The binder covered a mostly helical surface of an Hpt domain-containing protein from Zoogloea, where aromatic and aliphatic side chains lay among lysines and arginines. All structures and binding outcomes described here were predicted in silico, and none was measured.

Target sequence: MTDNPLTTPLTGTLVDWQALEAQFKGKTRFVTGLAEKALKQYRSSAEQLHAMAAGSGDYPEISFLAHSIKGTAGTLKADLVHNQASETDLAARAARPECRNMAGDLAELLEALMVELEARIRNQPA

Starting minibinder, 91 residues: SLTGEELVEFLEKMKKKPGNPKDEIVKELEKFLADPEAVLKITEKQIVDLLFILGEFPAKQKIEPSDPKVVEGKKLLREIVDKKEELEKAQ

Predicted starting complex, target first:
Amino acid sequence: MTDNPLTTPLTGTLVDWQALEAQFKGKTRFVTGLAEKALKQYRSSAEQLHAMAAGSGDYPEISFLAHSIKGTAGTLKADLVHNQASETDLAARAARPECRNMAGDLAELLEALMVELEARIRNQPA
Amino acid sequence: SLTGEELVEFLEKMKKKPGNPKDEIVKELEKFLADPEAVLKITEKQIVDLLFILGEFPAKQKIEPSDPKVVEGKKLLREIVDKKEELEKAQ
């Protein structure tokens, strides 16, 4: 490791797992279930967002997808994903062409989230 | 009250229903919470499905995820999880 954990600019996880587990009183099956369902849904969403960044779909379609991600990311306690999705949604509603670049950024953030979800699912105790 | 499967079907219908039926969702979740037999029988998968339906509901209804009734619905689902655990431990 080139840096010790105290100096690495890791922002921690994209999901606030402690808050999410506290909501379900440590019942890991519910948290794992949420992670599994999110992983399936966000894989498709990330593909669609990359296509939208490249010109696919119209702005209302971008808004709808970003708005849906905003809602489900809130369920997961994934604030950075929620905030990027919210900004993408607002830009798309305003018909701002920058929303396509923001959709691409959101796709990249979802891909990072999916890695975290996969790791949590893989590392779940029974 | 509805079974867990019927509750999932109900919320899927409400997600698509015009007129933003958030009060109907809250009322039905309150009825479900008040029925120990229904709460004991609902599966973990069904509860996860319901949480995601409530996450998607704002986009379908063109409201914000911070809408107080959406937040209340999510809280009621967490209460259902808690009550299910209590009932299972009493068995």

Each variant was made from, and compared with, the best binder so far, called the parent sequence. Substitutions always refer to the binder.

## Variant 1: K74->Q

K74, in binder helix 5, hydrogen-bonded to target T75. Glutamine was predicted to be advantageous and entered the parent sequence. It only grazed T75, so the benefit may have come from removing a positive charge near a basic surface.

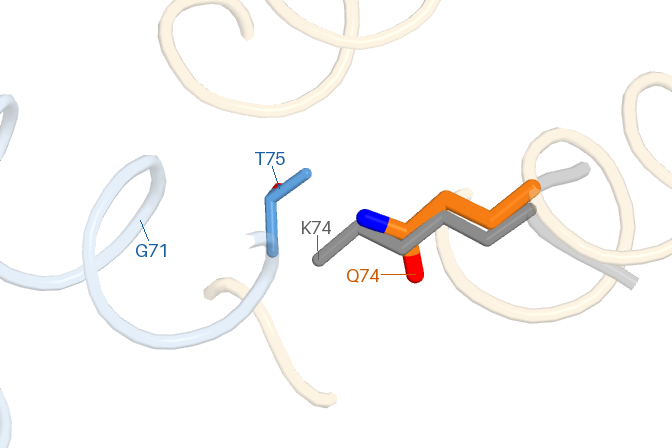
K74->Q beside target G71 and T75, with the old side chain gray, the new one orange and target residues blue. These views use one predicted model apiece and draw its polar contacts as dashes; the discussion ignores those that don't recur across predictions.

## Variant 2: K60->Y

K60, in helix 4, rested against target F64. Tyrosine brought a large predicted gain and was carried forward. Y60 also lay against F64, and binder F52 picked up target L76. With the partner at position 60 unchanged, shedding the lysine's charge may have mattered more than adding a ring.

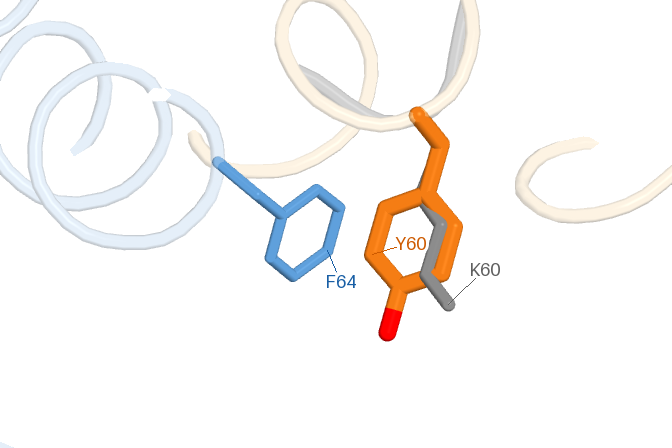
K60->Y beside target F64.

## Variant 3: I63->T and Q74->F

Loop residue I63 made a backbone hydrogen bond to target H67, while Q74 grazed target T75. The pair was predicted to be damaging and was dropped. T63 kept the backbone bond and F74 settled against T75, but binder F52 lost target L76. The effects of the two substitutions could not be separated.

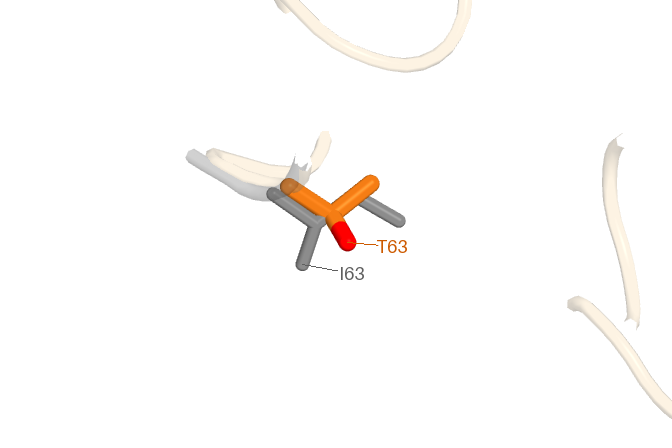
I63->T, with no target residue near enough to be drawn.

## Variant 4: A59->E

A59, in helix 4, nestled against target F64, H67 and S68. Glutamate caused a large predicted loss. It hydrogen-bonded to S68 and stayed on F64 but left H67. Binder E64 also lost a salt bridge to target R93, and binder F52 lost target L76. The site probably had too little room for a long side chain.

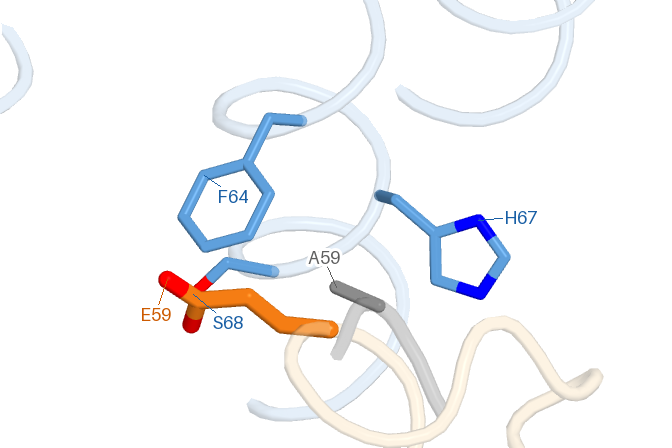
A59->E among target F64, H67 and S68.

## Variant 5: E64->Y

Loop residue E64 formed salt bridges with target K70 and R93, though it also lay near the like-charged target D89. Tyrosine was predicted to be severely damaging. It merely brushed target H67, which binder P65 now contacted. The lost charge pairing likely outweighed any relief from repulsion.

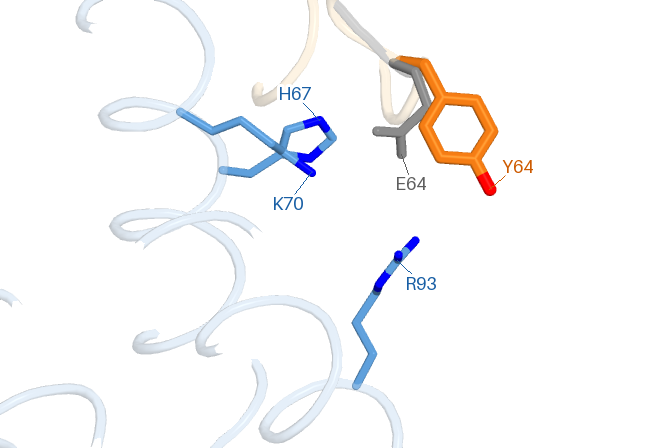
E64->Y with target H67, K70 and R93.

## Variant 6: I63->V and E64->W

In the parent sequence, I63 had its backbone bond to target H67, and E64 paired with target K70 and R93. The predicted loss was large. V63 preserved the bond, but W64 only skimmed target H67, K70 and L90. Binder P65 traded target G71 for H67, and binder F52 lost target L76. Removal of the acid was the likeliest cause, as in variant 5, although valine may have contributed.

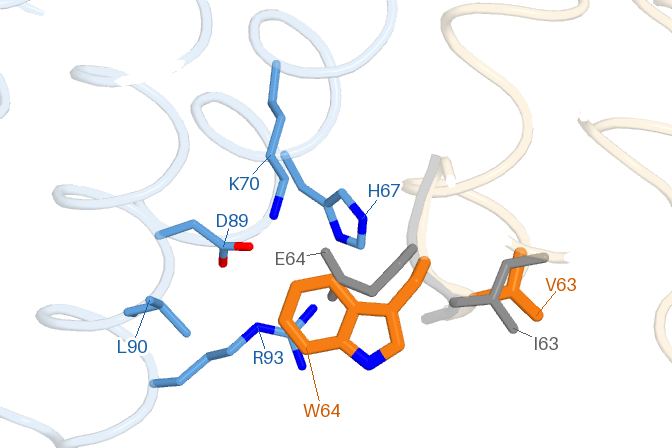
E64->W and I63->V with target H67, K70, D89, L90 and R93.

## Variant 7: E44->D

E44, in helix 4, formed a salt bridge with target R29 and leaned on target F30. Aspartate was predicted to be tolerated, and the parent sequence stayed as it was. D44 kept both partners, while binder F52 exchanged target L76 for Q41. The shorter acid apparently reached far enough to do the same job.

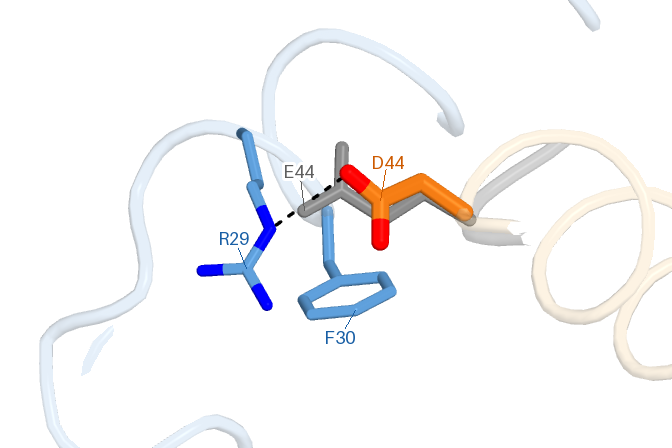
E44->D beside target R29 and F30.

## Variant 8: G55->A

G55, in helix 4, had only glancing contact with target S68, G71, T72 and T75. The prediction for alanine was neutral, so glycine remained. The added methyl met T72, while binder F52 lost target L76, and these small changes may have cancelled.

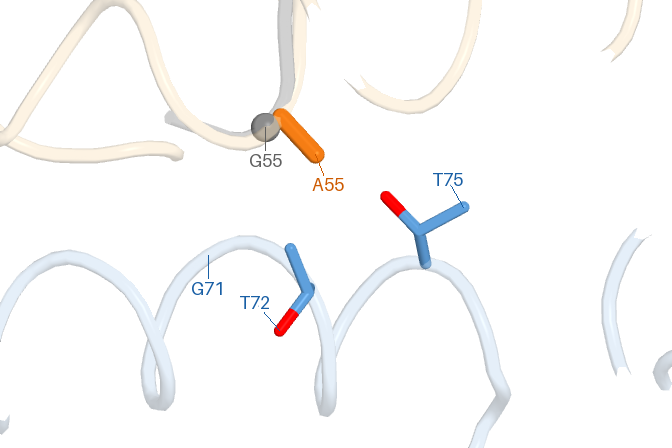
G55->A with target G71, T72 and T75.

## Variant 9: E56->P

E56, in helix 4, hydrogen-bonded to target Q41. Proline gave a predicted loss. It contacted target S68 instead, binder L51 lost target L34, and binder P65 gained target H67. Proline lacks the backbone NH that helical hydrogen bonding uses, so it may have distorted the main interface helix.

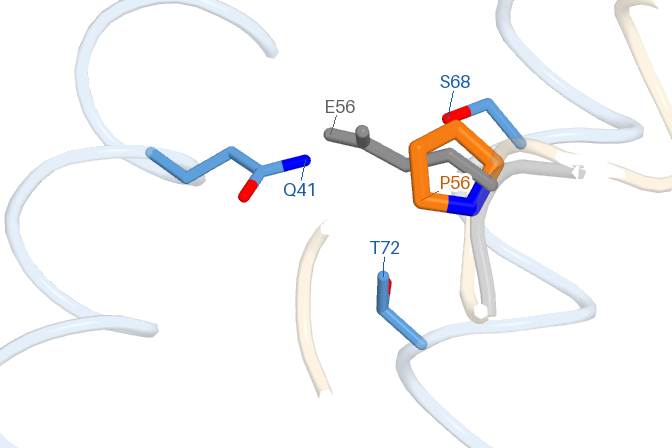
E56->P with target Q41, S68 and T72.

## Variant 10: F52->W and V81->L

F52, in helix 4, sat among target L34, K37, A38, T72 and L76, while V81, in helix 5, touched target K27 and F30. Together the substitutions were predicted to be advantageous, and both joined the parent sequence. W52 gave up L34 but added target Q41 and Y42, and L81 added target F24. Binder L51 lost target L34, and binder E56 lost its bond to Q41. The larger side chains plausibly filled the surface better, but neither could be credited alone.

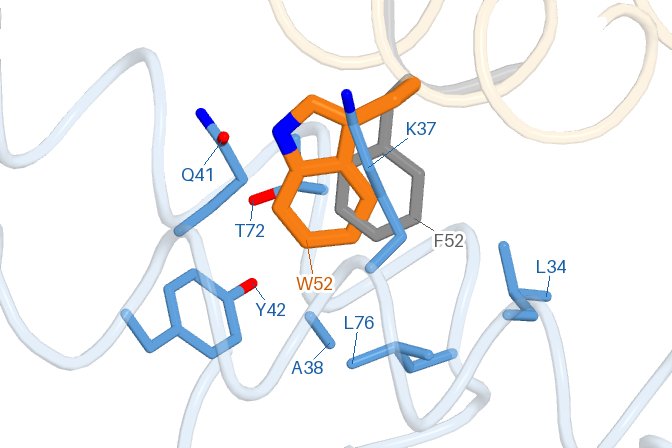
F52->W among target L34, K37, A38, Q41, Y42, T72 and L76.

## Variant 11: V48->Q

V48, in helix 4, lay across target F30, G33, L34 and K37. Glutamine was predicted to be tolerated but was not adopted. It lost K37, kept the others and hydrogen-bonded to the F30 backbone, while binder L51 regained target L34. The new bond may have offset the cost of placing a polar group there.

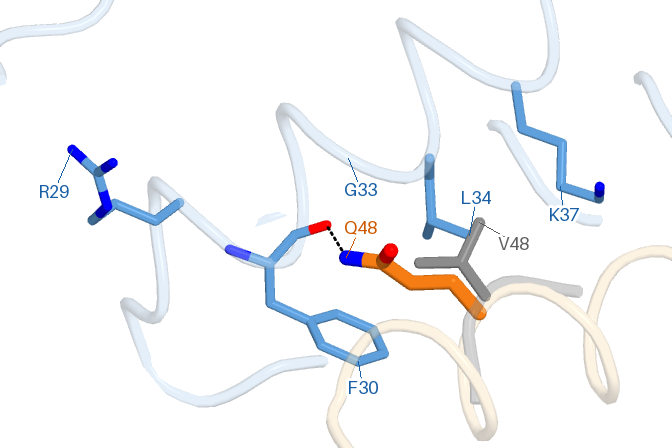
V48->Q with target R29, F30, G33, L34 and K37.

## Variant 12: E56->S

By now, E56 only brushed target Q41, S68 and T72. Serine produced neither a predicted gain nor a loss, and glutamate stayed. S56 was in faint contact with S68 and T72. This side chain seemed to contribute little, consistent with a backbone explanation for the proline result.

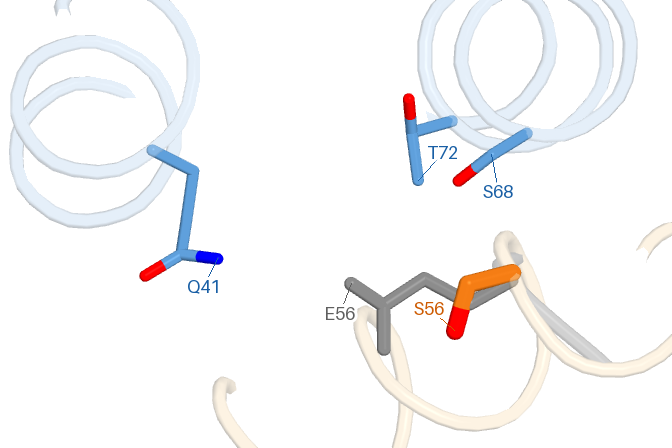
E56->S with target Q41, S68 and T72.

## Variant 13: A59->H and P65->Y

A59 fitted against target F64, H67 and S68, and loop residue P65 against target K70 and G71. This combination was predicted to be strongly damaging. H59 added hydrogen bonds to H67 and the F64 backbone, but Y65 scarcely reached G71. Binder I63 lost its bond to H67, and binder E64 its salt bridge to K70. Extra bulk at 59, loss of the rigid proline, or both may have displaced the loop.

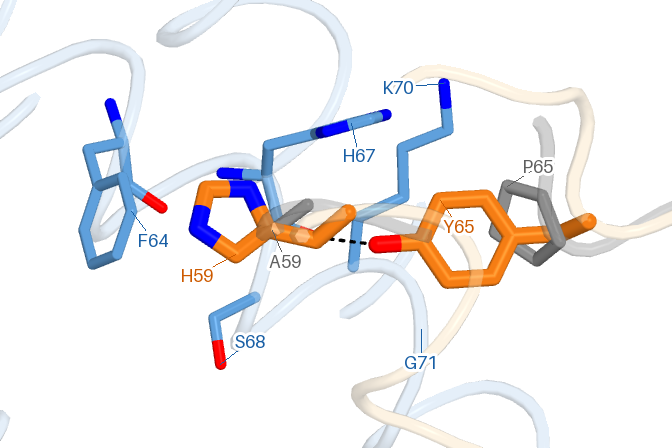
A59->H and P65->Y with target F64, H67, S68, K70 and G71.

## Variant 14: D82->Y

D82, in helix 5, formed salt bridges with target loop residues K25 and K27. Tyrosine was predicted to be tolerated, leaving the parent sequence unchanged. It lay against target F24 and K25 and hydrogen-bonded to the backbone of target Q23, which presumably made up for the lost charge pairs.

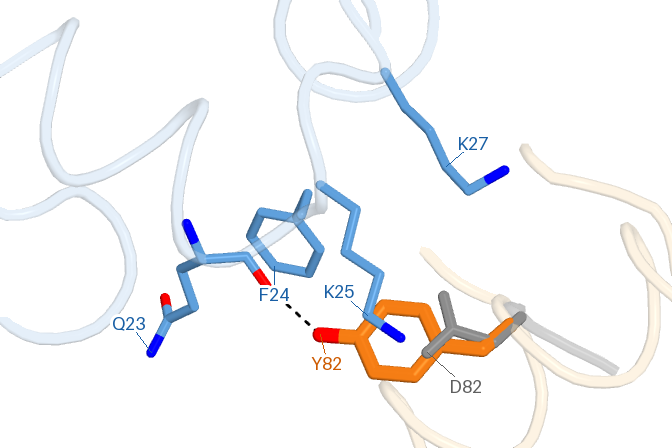
D82->Y with target Q23, F24, K25 and K27.

## Variant 15: Y60->S

Y60 rested on target F64. Serine was neutral in the prediction, and tyrosine was retained. S60 hardly reached F64, so the ring contact appeared dispensable. This suggested that the predicted gain in variant 2 came mainly from removing lysine.

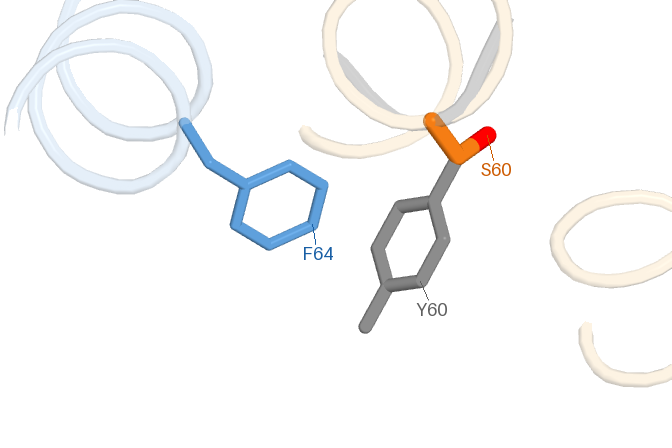
Y60->S beside target F64.

## Variant 16: K62->N and E64->R

In the binder loop, K62 grazed target H67 and E64 paired with target K70. A large predicted loss followed. N62 hydrogen-bonded to target R93, but R64 found no stable partner. Binder W52 and E56 gained bonds to target Q41, while binder E44 and E85 lost contact with target F30 and K27, respectively. Charge reversal near K70 was the probable cause, although it was not tested alone.

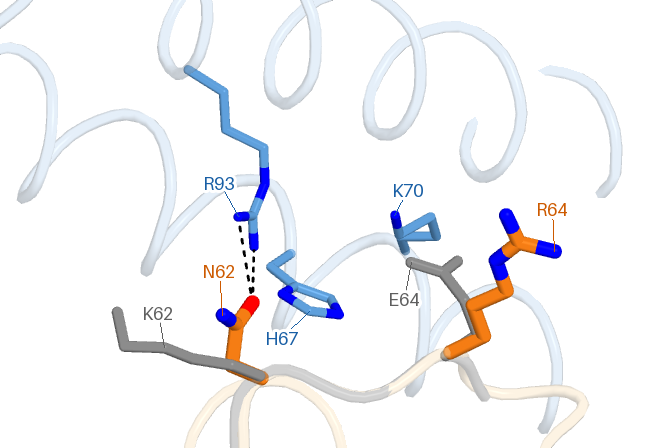
E64->R and K62->N with target H67, K70 and R93.

## The final design

Variant 10 was the best overall, carrying F52->W, K60->Y, K74->Q and V81->L. It showed a large predicted gain over the start, and its interface was modelled with confidence.

Final sequence: SLTGEELVEFLEKMKKKPGNPKDEIVKELEKFLADPEAVLKITEKQIVDLLWILGEFPAYQKIEPSDPKVVEGQKLLREILDKKEELEKAQ

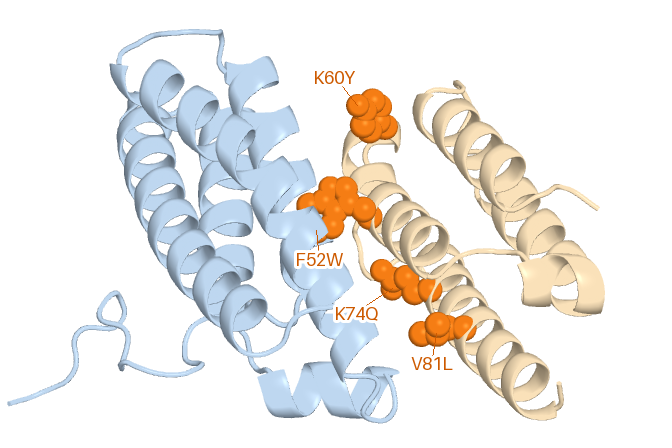
The whole final complex, with the target pale blue, the binder pale orange and side chains that differ from the start as orange spheres.

The predictions favored a hydrophobic face on binder helices 4 and 5. Binder I47, V48, L51 and L81 covered the patch around target F24 and F30, and binder W52 reached between target A38, Y42, T72 and L76. Tryptophan at 52 and leucine at 81 were favored as a pair. Binder acids D49 and D82 met target lysines, although tyrosine served about as well at 82.

The clearest predicted preferences were for a small residue at binder position 59 and an acid at 64 facing target K70, in a loop that also contacted the target through P65 and the backbone bond at I63. Uncharged side chains, tyrosine or serine at 60 and glutamine at 74, were favored over lysine. Positions 44, 48, 55 and 56 allowed some variation. The predictions argued against enlarging residue 59, putting proline at 56 in the helix, or replacing the acid at 64 with an aromatic or basic side chain.